How does a small protein grip a surface that sets greasy and aromatic side chains beside acids and bases? Oil-like contacts want to be buried away from water, while charges want partners or water. A binder here has to satisfy both demands with the same few strands and helices. The surface belongs to a STAS/SEC14 domain-containing protein from Rhodospirillales.

Target sequence: MIELLPETKGNLIAVKMSGTVTEADMDMYFGRVEEIFLQERIEHLLLDWSELDGWAPGARTVGTWFGMHHRALMGRVAVLADNIWEDETVRITDIFQSATVRRFTPAEREKAMAWIREG

Our binder is a minibinder of 91 residues, and it is our first template.

Starting binder sequence: MEIPVFYEKNGILLVLILDEERISKKVSRREGGEWVLIDEISLKRDDEEAREFAKLMFRTIEIMKANYLNSEEAKKRADEALEIIREILRR

In silico complex, binder last:
């Protein structure tokens, strides 16, 4: 499941990914978020993976191309994730070449938000 | 034959380009009175990877057409681009 978080305001998109994320979840999420990207100068992303179990077939590929679609304009990307997601965080860093990507533990949500607000 | 779809807002110019061979996106930023290209993604339509990029472009063009394209010429170009993408996605 993917849901847009209430922290989504101004130049920030915040999303939570939970359970096993499917290709259909990613397709629906992209439709909702792309309108925001076209209307606003989005510069920051918060990815909440605190309840993420993994990716169903096709979902990671959609997520990769979604990231590449927006890569040029991102400033700070915060990932709330257990250390088991370190490899996926590295993959996100590769996608967002112009951005600064930083992982925080799920307990460090307020620290992550403060770091985003400094940018 | 290229079918470009243009969108400009907040000092950013997006050009979505579809032709018989390729599917492309160019991103430019307004700097000092000029448009500076800051990113380009270009894929052959027949590449396996192009399918997912085409899905994303389809949704972007739909949103642009519904909400942000105001001229009949721009809407016509958007419709032509969407039809090419439908062909890519049927393959």
């Amino acid at each position: 499941m993917i849901e847009l978080l209430p922290e989504t305001k101004g130049n920030l998109i915040a999303v939570k990914m939970s359970g096993t994320v499917t290709e259909a979840d990613m397709d629906m999420y992209f439709g909702r978020v792309e309108e925001i990207f076209l209307q606003e100068r989005i510069e920051h992303l918060l990815l909440d993976w605190s309840e993420l179990d993994g990716w169903a077939p096709g979902a990671r590929t959609v997520g990769t191309w979604f990231g590449m679609h927006h890569r040029a304009l991102m400033g700070r990307v915060a990932v709330l994730a257990d250390n088991i997601w370190e490899d996926e965080t590295v993959r996100i860093t590769d996608i967002f070449q112009s951005a600064t990507v930083r992982r925080f533990t799920p307990a460090e949500r307020e620290k992550a938000m403060a770091w985003i607000r400094e940018g | 034959m290229e079918i470009p779809v243009f969108y400009e807002k907040n000092g950013i110019l997006l050009v979505l380009i579809l032709d018989e061979e390729r599917i492309s996106k160019k991103v430019s930023r307004r700097e000092g009175g000029e448009w500076v290209l800051i990113d380009e993604i270009s894929l052959k339509r027949d590449d396996e990877e192009a399918r997912e990029f085409a899905k994303l472009m389809f949704r972007t063009i739909e949103i642009m057409k519904a909400n942000y394209l105001n001229s009949e010429e721009a809407k016509k170009r958007a419709d032509e681009a969407l039809e090419i993408i439908r062909e890519i996605l049927r393959r």

On the target, the greasy and aromatic side chains include F30, F37, L38, W65, F66 and M68. Around them we find the acids D27, E34 and E35, the bases R41 and R71, and the histidine H69. The starting binder meets them with four strands and its first helix. We change it one candidate at a time, and a mutation enters the template only if the candidate beats it. Structures and outcomes alike are computed: a model's judgement of the interface, not a laboratory assay, settles each answer. Whether any of these designs really binds is unknown.

Q: With I63→P, in the binder's helix 1, is predicted binding to the target tightened or loosened?

A: Loosened, and heavily, by the look of the prediction. In the template, I63 rests against target E34, E35 and L38. With P63 the model can't settle on a placement for the binder, so there are no new contacts to compare. Proline can't supply the usual backbone hydrogen bond inside a helix, so a disturbed helix is the likely reason. The template stays as it is.

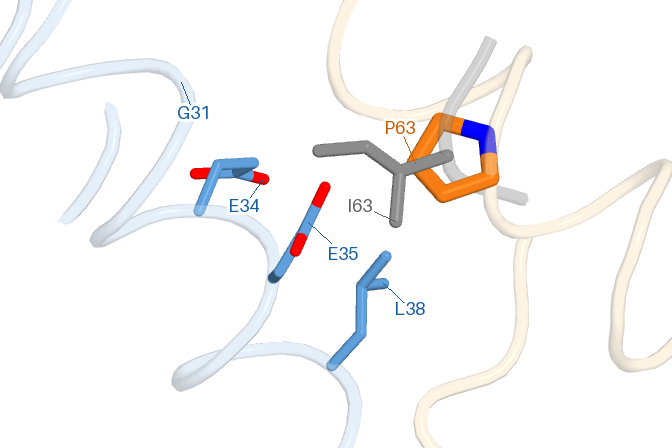
I63→P in the binder, old side chain gray and new one orange, with target G31, E34, E35 and L38 in blue. In every panel, a dashed line is a polar contact in that particular model; some don't hold up in repeat predictions, and the text doesn't count them.

Q: What happens to predicted binding if we go with K55→I, also in helix 1?

A: It gets much weaker. K55 forms a salt bridge with target E23, and isoleucine has no charge to offer in return. That loss probably hurts, but it hardly accounts for so large a drop by itself. Here too the model gives no trustworthy placement, so the contacts can't tell us the rest. The template keeps K55.

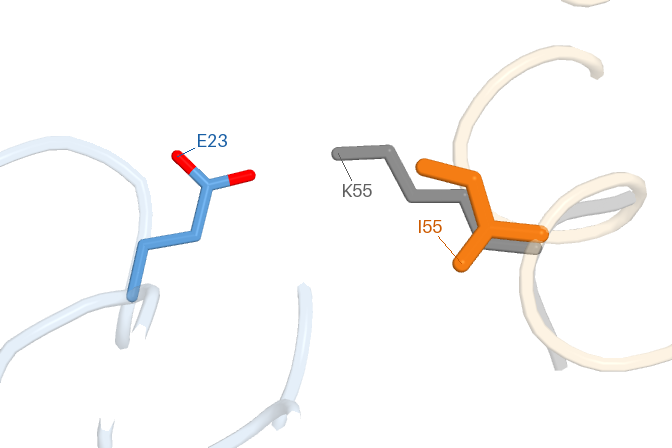
K55→I, with the variant laid onto the earlier design's pose, near target E23.

Q: Does F53→Y, in helix 1, leave predicted binding unchanged?

A: No, it is expected to go up, and plainly. F53 packs against target W65. Y53 keeps that contact, adds packing against target H69 and hydrogen-bonds to it. Tyrosine is phenylalanine plus a hydroxyl, so the likely gain is a polar partner for the histidine at no cost in aromatic surface. Elsewhere, the binder's V27 and I38 pick up packing on target A72 and L73, while R59 loses its salt bridge with target D27. Y53 joins the template.

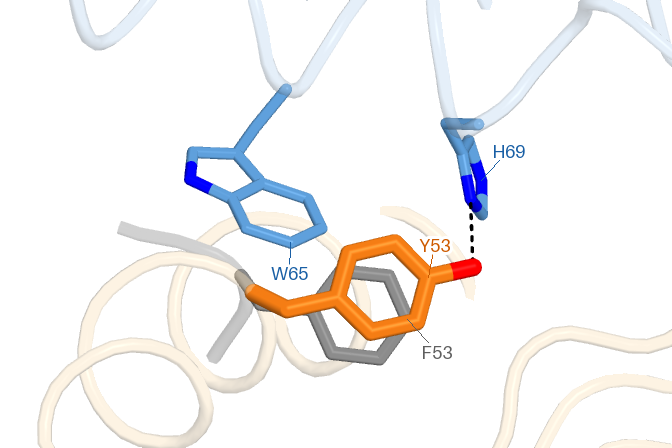
F53→Y beside target W65 and H69.

Q: With Y7→N, in strand 1, is predicted binding tightened or loosened?

A: Loosened, by the look of it. In the template, Y7 packs on target L38 and its side chain hydrogen-bonds to that residue's backbone. N7 holds no steady contact with the target at all. Nearby, the binder's K9 and N10 let go of target Q39, and I38 loses L73; new packing by L14 on H69 and by I63 on G31 doesn't make up for it. Asparagine is small and has no ring, which probably leaves L38 poorly covered. Y7 stays in the template.

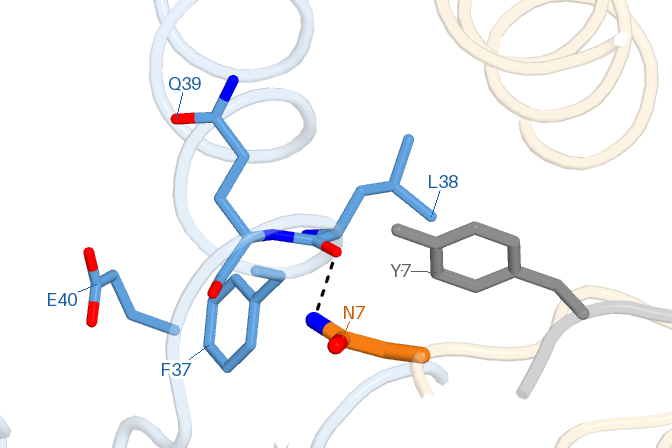
Y7→N, with the old binder laid onto the new pose, near target F37, L38, Q39 and E40.

Q: What happens to predicted binding if we go with L14→R, in strand 2?

A: It improves. L14 does little in the template beyond grazing target L38. R14 reaches the target with a hydrogen bond from its side chain to the backbone of F37. The likely reason is that a long, polar side chain finds a partner where leucine had almost nothing to pack against. The template now carries R14 along with Y53.

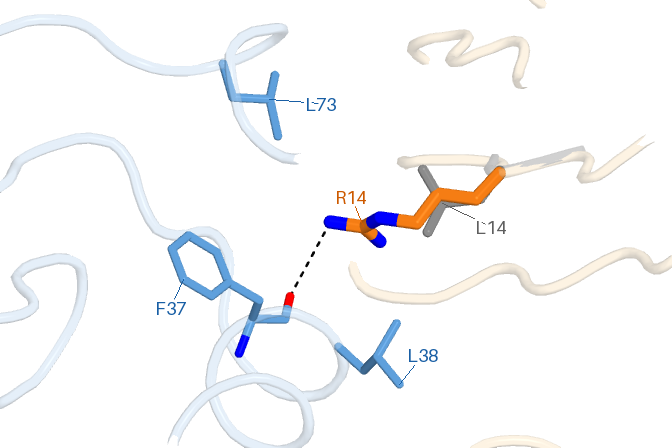
L14→R near target F37, L38 and L73.

Q: Does L56→M, in helix 1, leave predicted binding unchanged?

A: No, it is expected to go down. Yet the contacts look the same: L56 packs on target F30, W65 and F66, and so does M56. The contact list doesn't explain the loss. Methionine's side chain is more flexible than leucine's, so it may pay more to be held still, but that is only an inference. L56 remains.

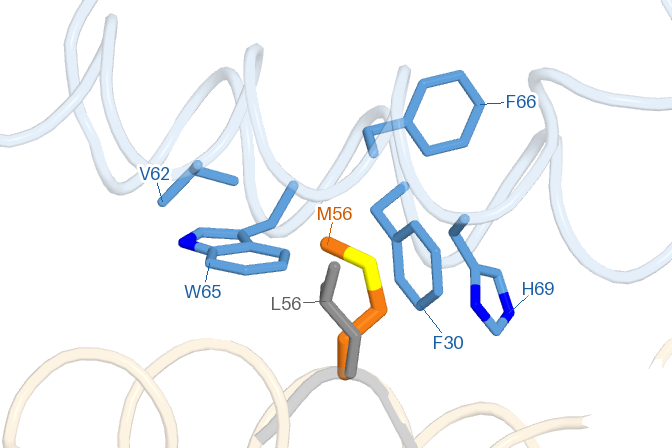
L56→M among target F30, V62, W65, F66 and H69.

Q: With Y7→N tried on the newer template, is predicted binding tightened or loosened?

A: Loosened, this time by a large margin, according to the model. N7 does touch the target here: it packs on L38 and Q39 and hydrogen-bonds to the backbone of both. The trouble shows up around it. The binder's R14 gives up the backbone of target F37 for a salt bridge with E34 and a hydrogen bond to H69, while K9 and N10 lose their contacts with Q39. Losing the tyrosine ring probably costs more than the amide's extra hydrogen bond repays. Y7 stays.

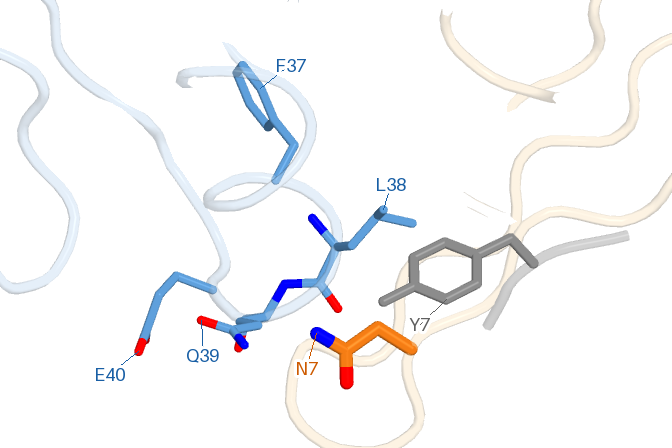
Y7→N on the newer template, with the old binder laid onto the new pose, near target F37, L38, Q39 and E40.

Q: What happens to predicted binding if we go with L56→I?

A: It improves. I56 keeps the packing on target F30, W65 and F66 and adds H69. The binder's T60 also comes to pack on H69, while I63 drops its contact with L38. Isoleucine is as greasy as leucine but differently branched, and that shape seems to suit this spot better. I56 joins Y53 and R14 in the template.

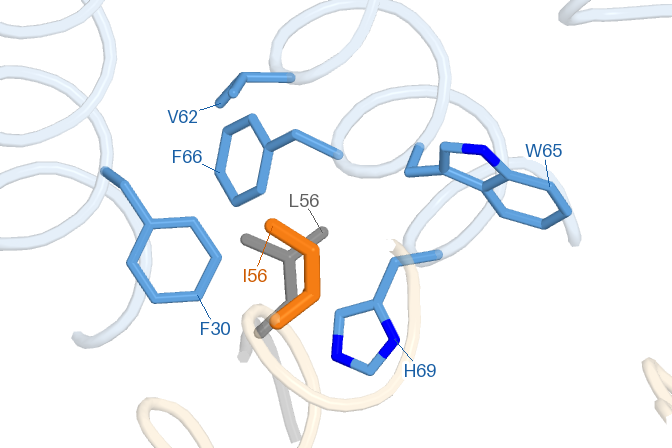
L56→I among target F30, V62, W65, F66 and H69.

Q: Does Y7→N leave predicted binding unchanged now that the template carries I56?

A: No, it is expected to fall far. N7 matches the tyrosine's listed contacts, packing on target L38 and hydrogen-bonding to its backbone. But the binder's R14 again leaves the backbone of F37, now for E34 and H70, while K9 loses Q39 and I12 loses R41. A smaller side chain with no ring probably covers L38 less well, even where the contact is still counted. The template keeps Y7.

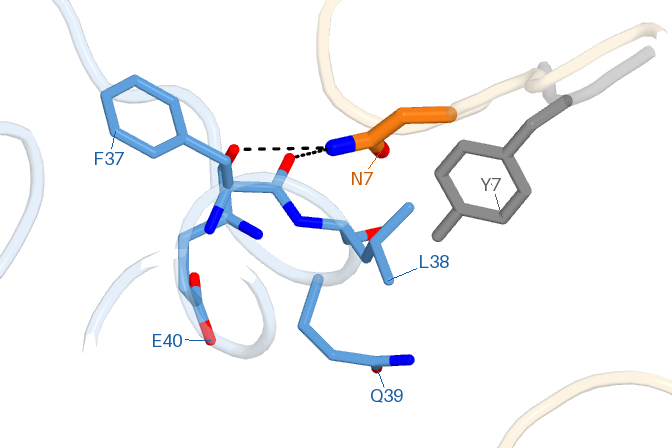
Y7→N on the template with I56, with the old binder laid onto the new pose, near target F37, L38, Q39 and E40.

Q: With N67→R, in helix 1, is predicted binding tightened or loosened?

A: Seemingly neither; the prediction is about level. N67 hardly meets target E35, whereas R67 packs on it and forms a salt bridge. So why no gain? Perhaps because both charges must give up some water to pair, which can cancel much of the benefit. A level result doesn't displace the template, so N67 stays.

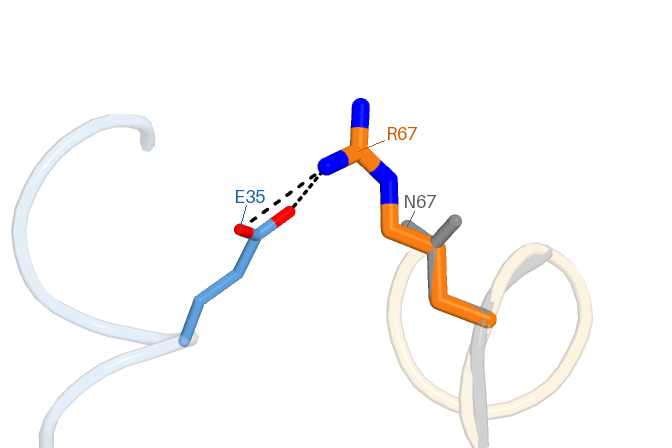
N67→R near target E35.

Q: What happens to predicted binding if we go with I56→F?

A: It gets much weaker. F56 still packs on target F30, W65 and F66 and gains V62, but it loses H69, and the binder's T60 loses H69 with it. The binder's E52 also ends up close to target E23, acid facing acid. Phenylalanine is bulkier than isoleucine, and the space here probably doesn't take it well. I56 stays.

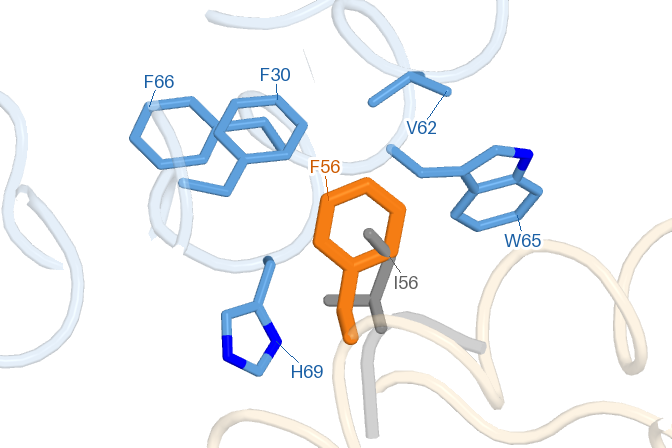
I56→F among target F30, V62, W65, F66 and H69.

Q: Does L16→F, in strand 2, leave predicted binding unchanged?

A: No, it is expected to go up. L16 only skims target H69, while F16 packs on it, probably because a larger, aromatic side chain offers the histidine more surface. Other contacts shift too: the binder's Y7 gains a hydrogen bond to Q39, E52 packs on W65 and T60 on L38, while K25 loses a hydrogen bond to the H69 side chain. F16 enters the template, beside R14, Y53 and I56.

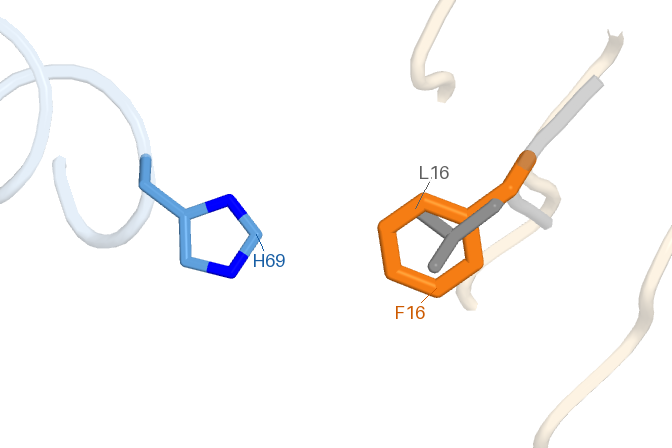
L16→F beside target H69.

Q: With I41→Q, in strand 4, is predicted binding tightened or loosened?

A: Loosened, and severely, the model suggests. I41 packs on target M68. With Q41 the binder's position becomes too uncertain to read any contacts from. Swapping a greasy side chain for a polar amide next to methionine is a likely part of the cost, though nothing here shows why the whole placement fails. I41 stays.

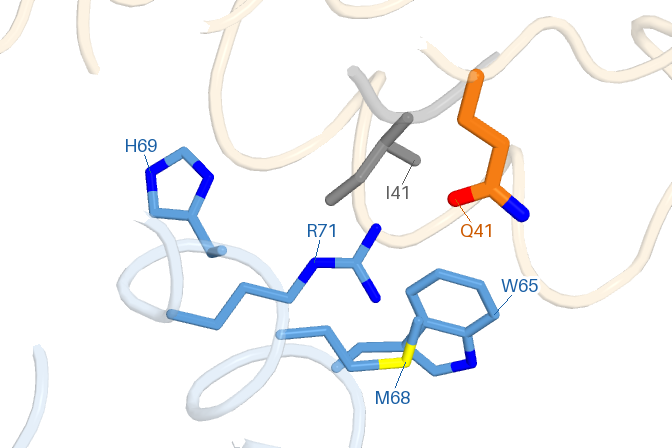
I41→Q, with the variant laid onto the earlier design's pose, near target W65, M68, H69 and R71.

Q: What happens to predicted binding if we go with I38→S, in strand 4?

A: Nothing much; it is roughly unchanged. I38 packs on target A72 and L73, while the small, polar S38 just grazes A72. The binder's T60 also loses L38. In exchange, R14 packs on L38, K25 hydrogen-bonds to H69, and R29 hydrogen-bonds to the backbone of A72. These gains may offset the lost greasy contact. I38 stays, since a tie changes nothing.

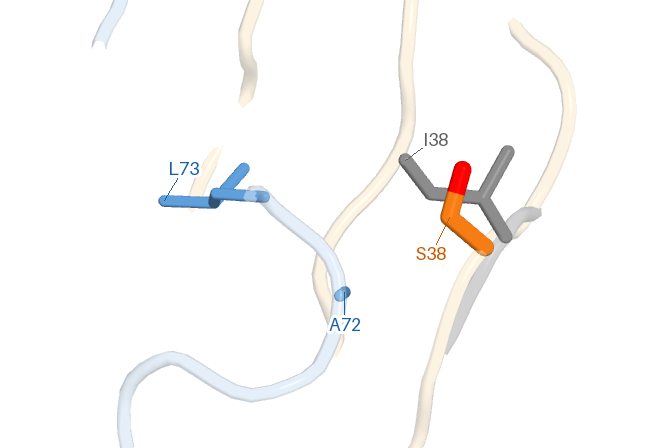
I38→S near target A72 and L73.

Q: Does R59→F, in helix 1, leave predicted binding unchanged?

A: No, it is expected to go down. R59 packs on target F30, forms a salt bridge with D27 and hydrogen-bonds to that residue's backbone. F59 keeps only F30. New contacts from the binder's R14, K25 and E52, to L38, H69 and W65, don't rescue it. The likely reason is simple: phenylalanine has no charge with which to answer an acid. R59 stays.

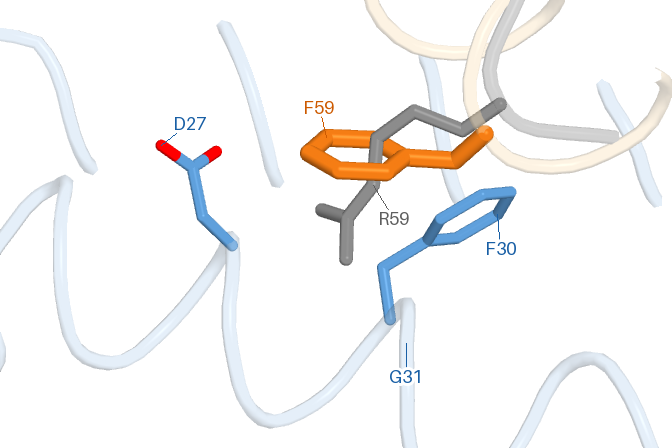
R59→F near target D27, F30 and G31.

Q: With Y53→F, which restores the original residue, is predicted binding tightened or loosened?

A: Loosened, and by a lot, in the model's view. F53 still packs on target W65 but loses both the packing and the hydrogen bond to H69. The binder's V27, I38 and T60 also lose packing, on A72, L73 and L38, despite new contacts from R14, K25 and I41. This is the earlier mutation run backward, and it fits the same inference: the hydroxyl matters beside this histidine. Y53 stays.

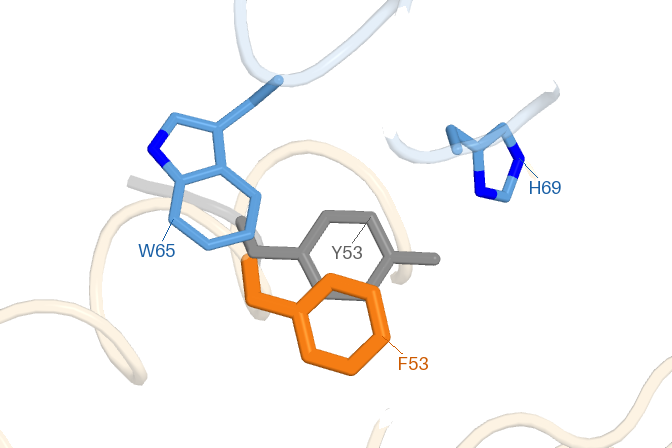
Y53→F beside target W65 and H69.

Q: What happens to predicted binding if we go with I12→D, in strand 2?

A: It gets weaker. I12 packs on target R41 and L73. D12 forms a salt bridge with R41 but abandons L73. Around it, the binder's Y7 loses its hydrogen bond to Q39 and V27 its packing on A72, while R14 and I63 gain L38. The new charge pair probably doesn't repay the lost greasy contact. I12 stays.

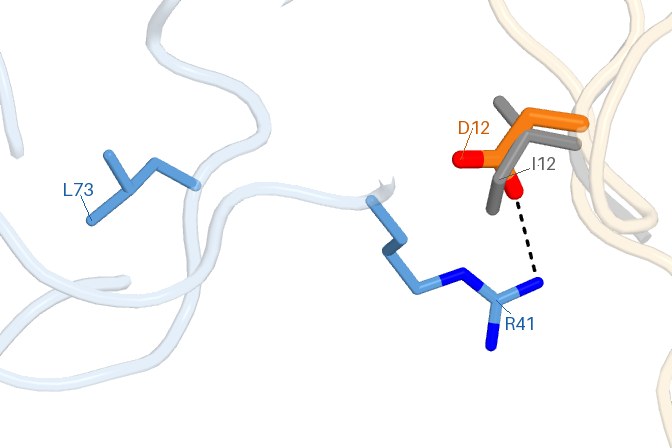
I12→D near target R41 and L73.

That leaves the template with F16 as the best design overall. It differs from the start by L14→R, L16→F, F53→Y and L56→I, and together these are predicted to make it far better than where we began.

Final binder sequence: MEIPVFYEKNGILRVFILDEERISKKVSRREGGEWVLIDEISLKRDDEEAREYAKIMFRTIEIMKANYLNSEEAKKRADEALEIIREILRR

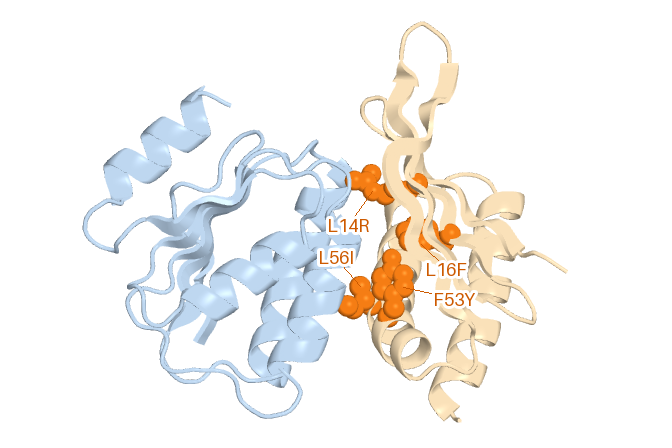
The whole final complex, target pale blue and binder pale orange, with the side chains that differ from the start as orange spheres.

So what does this target want from a binder? The predictions favor aromatic side chains around H69, with a hydroxyl where one can reach it: tyrosine at binder position 53, supported in both directions, and phenylalanine at 16. At 56, against F30, W65, F66 and H69, they favor isoleucine over leucine, methionine or phenylalanine, so shape seems to count as much as grease. At 7, tyrosine beats asparagine on every template tried, even when asparagine keeps a hydrogen bond to the backbone of L38.

Charge pays where it has a clear partner. Arginine at 59 answers D27, and arginine at 14 reaches the backbone of F37. But a new salt bridge is no guarantee: one to E35 from position 67 changes nothing, and one to R41 from position 12 comes with a loss. Lysine at 55, facing E23, also looks worth keeping, though the reason for that collapse is only partly clear.

Greasy residues are favored at 12 and 41, against L73 and M68, while position 38 seems to tolerate serine. And the predictions warn against proline at 63, within the helix that carries so much of this interface.